# Interface edits in a minibinder against a Tenacibaculum TonB-dependent receptor

The target is a TonB-dependent receptor from Tenacibaculum, possibly a single domain of it.

Target sequence: MFKKTPFFFLMIFSVALSAQISLKGKVYDEYLDPLPNVSIKSLQSTAATTSTSAGDFTLIIARKLPCIIQVSATGHKKEVIQIKSLDQELNIVLKELK

Starting minibinder sequence: SDDNDEGRVRIEPVGGDRIRVEVEVLPSGRRFSVEFPAKPSELKEVLVGIKKKHLFFLVVLKNKSIKYIFNEKGEETVQQ

Structure prediction before any mutation:
Amino acid sequence: MFKKTPFFFLMIFSVALSAQISLKGKVYDEYLDPLPNVSIKSLQSTAATTSTSAGDFTLIIARKLPCIIQVSATGHKKEVIQIKSLDQELNIVLKELK
Amino acid sequence: SDDNDEGRVRIEPVGGDRIRVEVEVLPSGRRFSVEFPAKPSELKEVLVGIKKKHLFFLVVLKNKSIKYIFNEKGEETVQQ
């Protein structure tokens, strides 16, 4: 009569939770028309994106608030914005140069 | 200068299924208003732009946005 001793191989997986958040928003000109191809950059990392043809953007950053983003487009004044919370999507209006 | 003008926004529900938005342009004190069907819970934001003596409203709702444009005379116009 053989007794088989069960061999347990305990695999401890350390699951690193992804500490990322999405900054979502839309960029407009002063006429409140959507602005495409706007550069949105984190000033605290290498994270960057551009707005779509509809002016929408999603910037993926590390989960650390507040964060500082730079929003820029050709012919428009550059904006530097501090983001303190993610309660609502961002609506950003860029002013023209001159 | 158009760059220095500001819009002060007032939002009032009307009858439970409509919203009235009024913008006062400073420093002139001119007032502009729109009224549209929406529940107060649907309204996310009102954006105001002032450029070349025109006033632009963008009413941002949960599922759509509505843009209004007013000329110097206070007349609503349609832009393409």

Nothing here is measured: the structures are computed, and every effect on binding reflects how a structure prediction model judges the interface.

## Glu45Arg + Lys51Arg + Lys67Gly

The starting design is the current lead. Its Glu45 hydrogen-bonds to target Asn91, Lys51 forms salt bridges with target Glu30 and Glu96, and Lys67 engages target Asp33 and the Tyr31 backbone. With arginines at 45 and 51 and glycine at 67, the variant underperforms badly in silico and cannot be placed reliably on the target. Lost polar contacts are a plausible cause, though no single edit can be blamed.

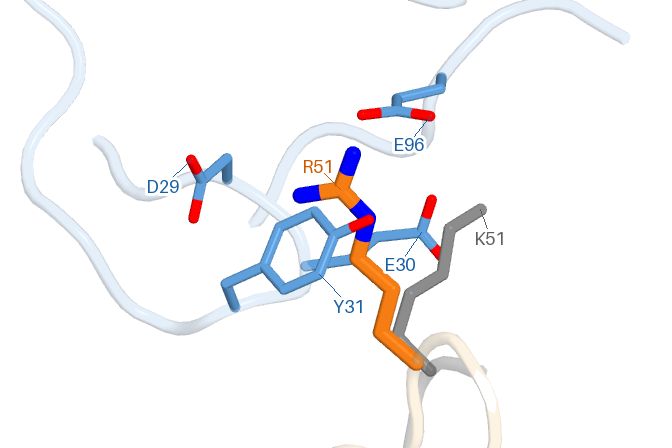
Lys51Arg overlaid on the earlier pose near target Glu30, Tyr31 and Glu96, with the old side chain gray, the new one orange and target residues blue. In every panel, a dashed line is a polar contact in that particular model; the text goes by what most predictions agree on, which may be fewer bonds.

## Leu47His

Binder Leu47, on strand 4, nestles against target Tyr28, Leu32 and Asn91. Histidine here is predicted to diminish binding sharply, and the docking becomes uncertain. A flat, polar imidazole probably suits this largely hydrophobic patch less well than leucine.

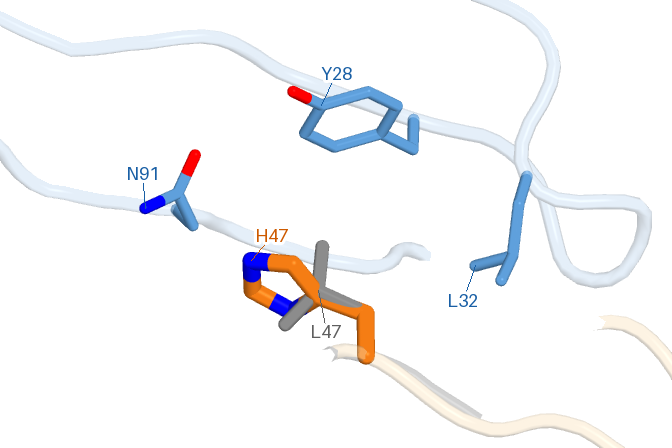
Leu47His superposed on the earlier pose, with target Tyr28, Leu32 and Asn91.

## Val48Glu + Phe56Trp + Lys67Tyr

In the binder, Val48 grazes target Leu32, Phe56 rests on target Tyr31 and Leu32, and Lys67 pairs with target Asp33. Changing them to glutamate, tryptophan and tyrosine is computed to be strongly unfavorable, leaving no dependable binding mode. The variant adds an acid near a hydrophobic residue, enlarges a ring and gives up a salt bridge, any of which might contribute.

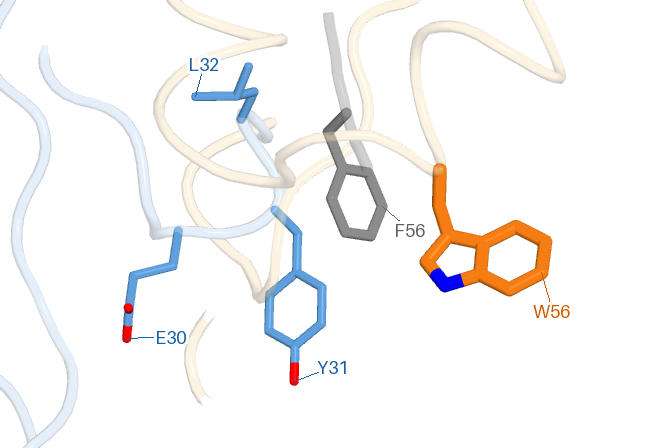
Phe56Trp laid onto the earlier pose beside target Glu30, Tyr31 and Leu32.

## Leu58Phe

Phenylalanine replaces binder Leu58, which reaches from strand 5 to target Tyr28 and Leu32. The edit is expected to hurt considerably, and the complex is no longer well defined. Since both side chains are hydrophobic, shape is the likelier problem: a rigid ring may not fit where a branched chain does.

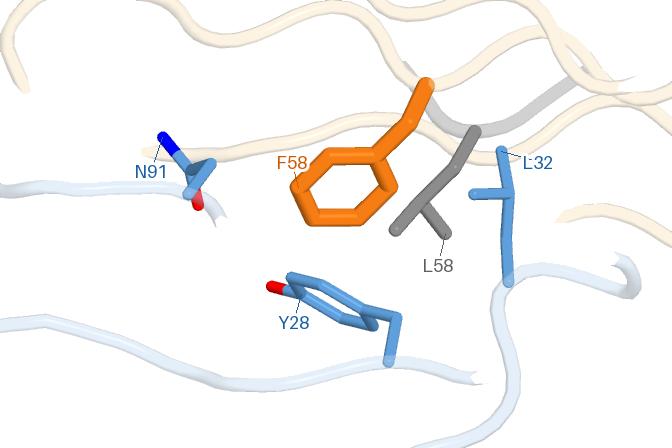
Leu58Phe with target Tyr28, Leu32 and Asn91.

## Leu47Ser

This variant puts a small serine in place of binder Leu47, opposite target Tyr28, Leu32 and Asn91. It is predicted to be very harmful, with no trustworthy placement of the binder. Serine and histidine differ in size but are both polar, which suggests that the position needs nonpolar bulk.

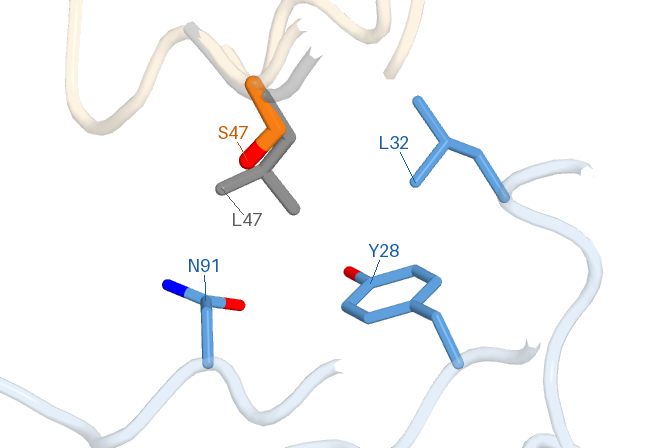
Leu47Ser overlaid on the earlier pose, facing target Tyr28, Leu32 and Asn91.

## Lys44Tyr + Lys52Trp + Lys67Val

Three binder lysines become tyrosine, tryptophan and valine. Lys44 has no persistent partner, Lys52 brushes target Tyr31 from a loop, and Lys67, on strand 6, contacts target Tyr31, Leu32 and Asp33. The combination underperforms the current lead by a wide margin in silico, and its orientation is unresolved. Valine can supply neither the salt bridge nor the side-chain hydrogen bond of Lys67, a reasonable suspect that this variant does not isolate.

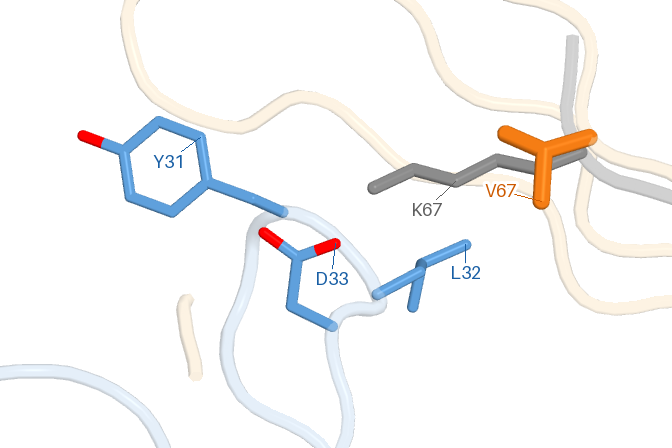
Lys67Val superposed on the earlier pose near target Tyr31, Leu32 and Asp33.

## Leu58Ser

Binder Leu58, lying against target Tyr28 and Leu32, is shortened to serine. Predicted binding falls steeply, and no convincing complex emerges. Taken with the phenylalanine result, this implies that position 58 needs both hydrophobicity and roughly the dimensions of leucine.

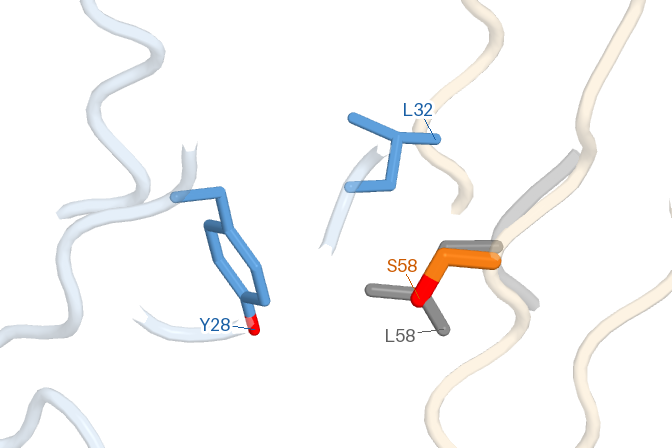
Leu58Ser laid onto the earlier pose, with target Tyr28 and Leu32.

## Phe56Trp

Here tryptophan alone replaces binder Phe56, the strand 5 ring that covers target Tyr31 and Leu32. The edit is computed to be unfavorable, and the binding geometry is uncertain. The larger indole may be hard to accommodate. The penalty is smaller than when Val48Glu and Lys67Tyr accompany it, so one or both of those probably carry a further cost.

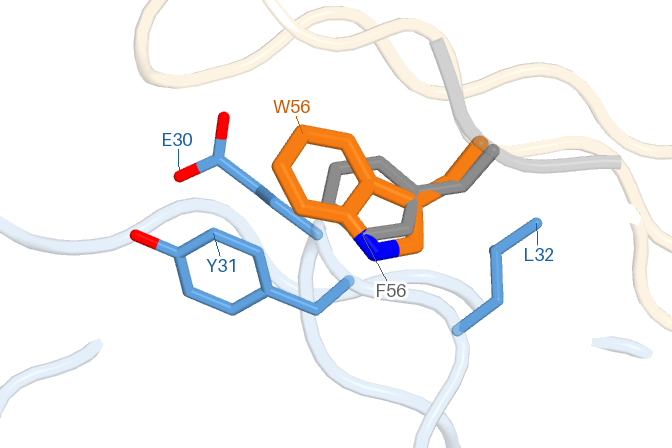
Phe56Trp beside target Glu30, Tyr31 and Leu32.

## Lys51Asn

Binder Lys51 runs along target Glu30 and Tyr31, with its charge paired to target Glu30 and Glu96. Asparagine in its place is expected to hurt greatly, and the binder finds no reliable seat. A short, neutral amide presumably lacks both the reach and the positive charge that these acidic loop residues favor.

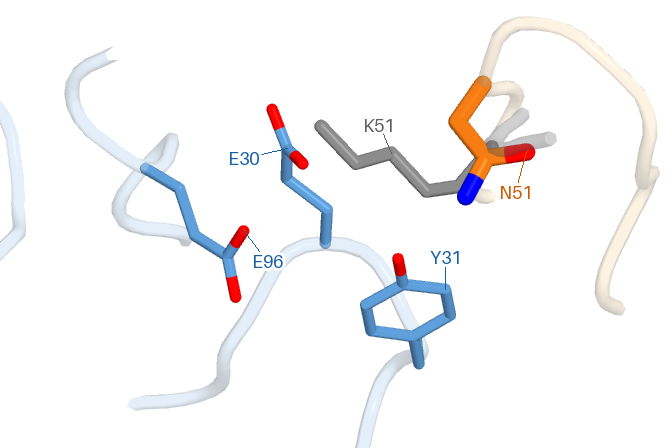
Lys51Asn with target Glu30, Tyr31 and Glu96.

## Glu45Asp

Binder Glu45, on strand 4, both leans on target Asn91 and hydrogen-bonds to it. Shortening it to aspartate is predicted to boost binding, and this variant becomes the current lead. Asp45 keeps the hydrogen bond while shedding the packing contact. A less flexible side chain may make the same bond at a lower entropic cost, although the contacts alone do not explain the gain.

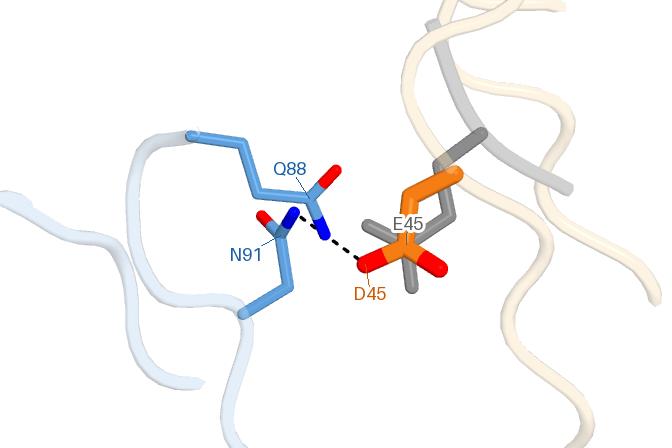
Glu45Asp near target Gln88 and Asn91.

## Phe56Tyr

With Asp45 carried forward, this edit adds a hydroxyl to binder Phe56, which sits over target Tyr31 and Leu32. It is predicted to be harmless but brings no gain, so the current lead keeps phenylalanine. Tyr56 touches the same target residues, suggesting that a six-membered ring fits here more easily than tryptophan's fused rings.

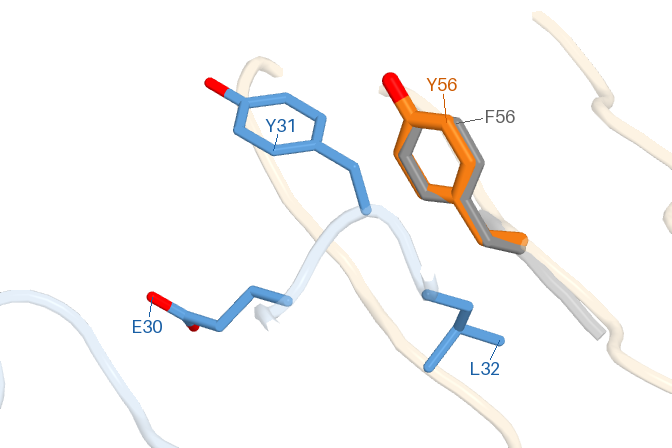
Phe56Tyr alongside target Glu30, Tyr31 and Leu32.

## Leu47Glu + Lys52Ile + Phe56Val

Between them, binder Leu47 and Phe56 cover target Tyr28, Tyr31, Leu32 and Asn91, while binder Lys52 only skims that Tyr31. Glutamate at 47, isoleucine at 52 and valine at 56 are together computed to be highly unfavorable, with no settled docking. A charge at 47 would fit the poor showing of other polar residues there, but losing the ring at 56 may also matter.

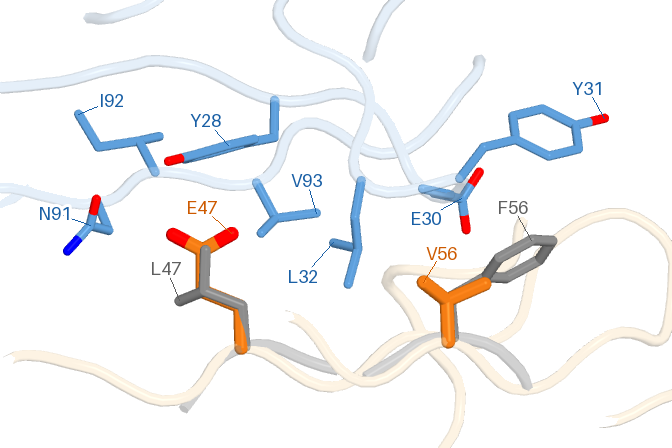
Leu47Glu and Phe56Val overlaid on the earlier pose, with target residues including Tyr28, Tyr31, Leu32 and Asn91.

## Asp45Leu + Gly49Tyr + Lys51Phe

Three edits fall along binder strand 4, where Asp45 bonds to target Asn91, Gly49 lies just within reach of target Glu30 and Leu32, and Lys51 pairs with target Glu30 and Glu96. In silico, the variant underperforms severely, and its contacts cannot be read with confidence. Leucine and phenylalanine cannot reproduce the polar interactions, and tyrosine may crowd the space at 49, but these effects are not separable.

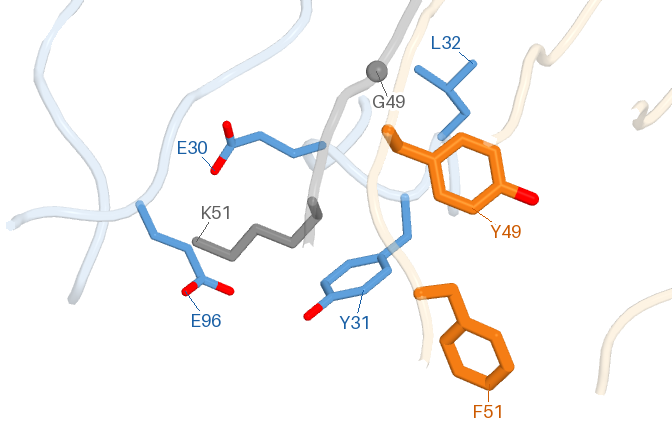
Lys51Phe and Gly49Tyr superposed on the earlier pose near target Glu30, Tyr31, Leu32 and Glu96.

## Lys52Asp

Aspartate reverses the charge of binder Lys52, the loop residue in glancing contact with target Tyr31. The computed effect is about neutral, and the current lead stays as it is. Asp52 does hydrogen-bond to that tyrosine and settle against it. Perhaps the cost of partly desolvating a carboxylate offsets the new interaction.

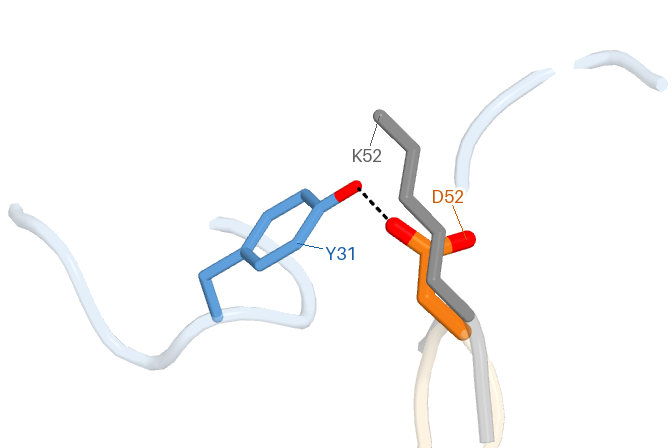
Lys52Asp next to target Tyr31.

## Gly49Ser + Lys52Asp + Val60Ile

The same aspartate now comes with serine at 49 and isoleucine at 60. In the current lead, Gly49 hardly reaches target Glu30 and Leu32, Lys52 grazes target Tyr31, and Val60 makes no consistent contact. This variant outperforms by a large margin in silico and becomes the current lead, with all three edits retained.

Binder Ser49 hydrogen-bonds to the backbone of target Glu30 and fits against both that residue and target Leu32. Asp52 again bonds to target Tyr31, and Ile60 just reaches target Tyr28 and Asn91. Because Lys52Asp alone is neutral, the gain seems to require at least one of the other edits. Serine is an attractive explanation, small enough for a tight space yet able to bond across it, but it is not tested alone.

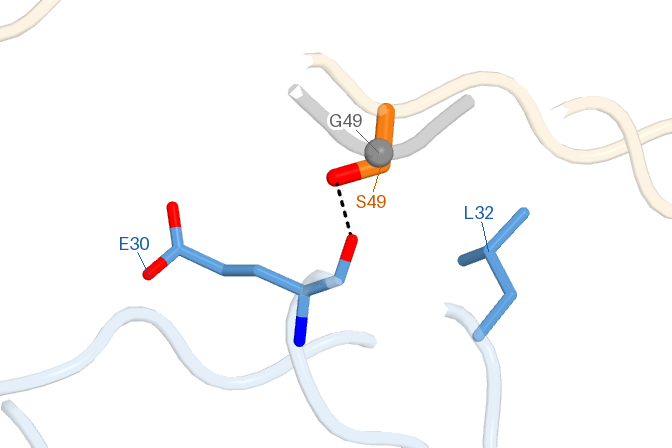
Gly49Ser with target Glu30 and Leu32.

## Lys44Gln

In the current lead, binder Lys44 makes marginal contact with target Gln88. Switching it to glutamine leaves predicted binding essentially unchanged, and the edit is not kept. Gln44 has the same faint contact, so the charge at this peripheral position appears to matter little.

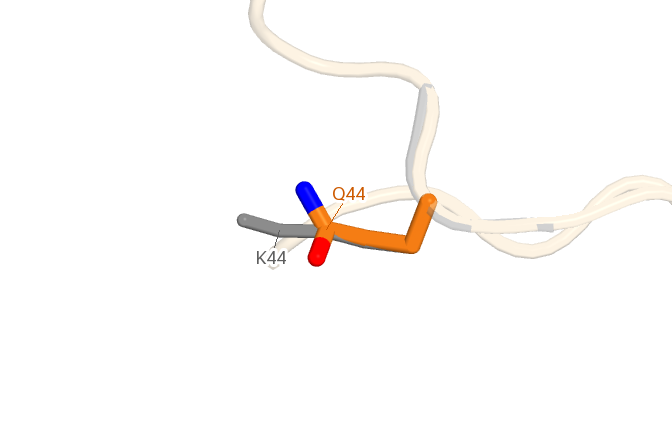
Lys44Gln, with no target residue near enough to be drawn.

## Ile60Phe

Binder Ile60, on strand 5 at the fringe of target Tyr28 and Asn91, is enlarged to phenylalanine. The edit is predicted to be harmful, so isoleucine stays. Phe60 actually lies more fully against both target residues, and the contacts therefore do not account for the loss. One possibility is that the ring disturbs the binder leucines that also meet target Tyr28.

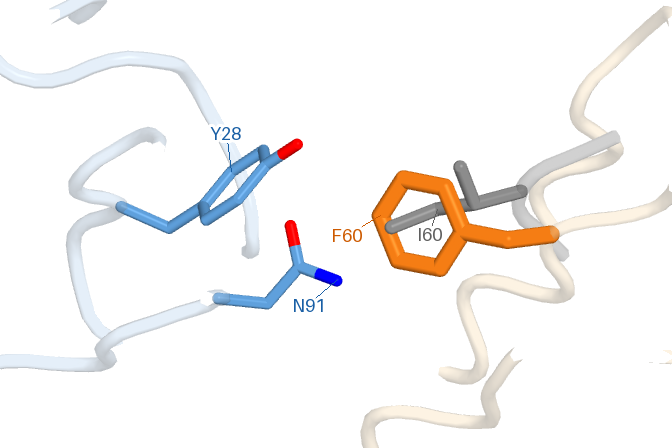
Ile60Phe facing target Tyr28 and Asn91.

## Phe56Gln + Leu58Ala + Lys67Arg

Binder Phe56, Leu58 and Lys67 all touch target Leu32, and Leu58 also meets target Tyr28. Replacing them with glutamine, alanine and arginine is predicted to diminish binding greatly. Gln56 still lies against target Tyr31 and Leu32, and Arg67 preserves the bonds to target Asp33 and the Tyr31 backbone, though it leaves Leu32. Ala58 loses target Tyr28 and scarcely reaches Leu32. Thinner hydrophobic cover is the likely cause, consistent with Leu58Ser, although all three edits may contribute.

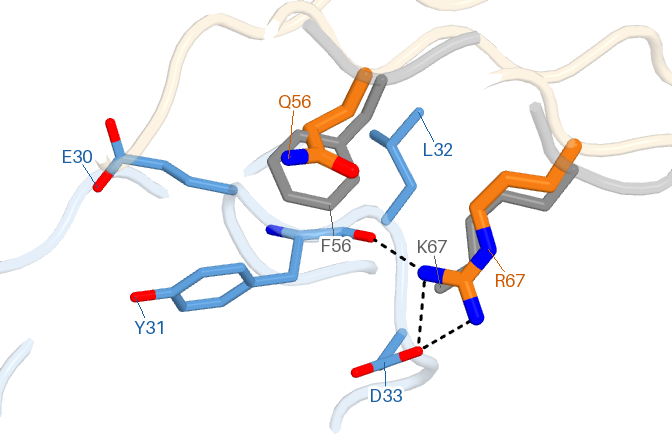
Lys67Arg and Phe56Gln with target Glu30, Tyr31, Leu32 and Asp33.

## Phe57Ile

Isoleucine replaces binder Phe57, which sits between Phe56 and Leu58 on strand 5 and only brushes target Leu32. The edit is expected to help, and the variant becomes the current lead. Ile57 touches that leucine just as lightly, so direct contacts offer no explanation. Side chains alternate faces along a strand, and this one may act through the binder's own packing.

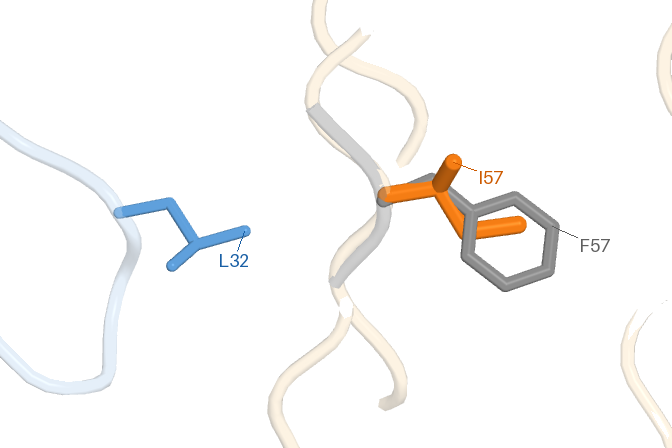
Phe57Ile near target Leu32.

## The resulting design and the target's preferences

The best design overall carries Glu45Asp + Gly49Ser + Lys52Asp + Phe57Ile + Val60Ile. It far outperforms the starting design in silico, and its interface is predicted with confidence.

Final sequence: SDDNDEGRVRIEPVGGDRIRVEVEVLPSGRRFSVEFPAKPSELKDVLVSIKDKHLFILVILKNKSIKYIFNEKGEETVQQ

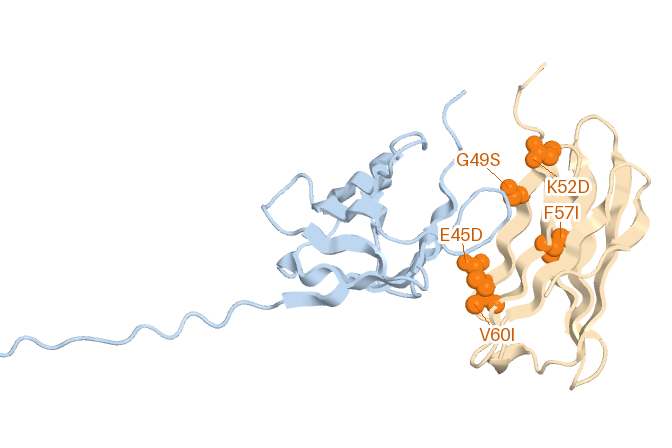
The whole final complex, with the target pale blue, the binder pale orange and side chains that differ from the start as orange spheres.

The predictions favor a closely fitted hydrophobic surface over target Tyr28, Tyr31 and Leu32. The binder supplies it with leucines at 47 and 58 and phenylalanine or tyrosine at 56. Around that center, they favor lysine at binder position 51 for target Glu30 and Glu96, and aspartate at 45 for target Asn91. A long, positive side chain at 67 appears to suit target Asp33 and the Tyr31 backbone, although that position is only edited in combination.

Binder Ser49, Asp52 and Ile60 are favored as a set, adding hydrogen bonds to the target loop at Glu30 and Tyr31. Isoleucine is preferred over phenylalanine at binder position 57, for reasons the interface does not reveal. On the binder, the predictions argue against polar residues at 47, a small side chain at 58, a short neutral one at 51, and extra aromatic bulk, whether tryptophan at 56 or phenylalanine at 58 or 60.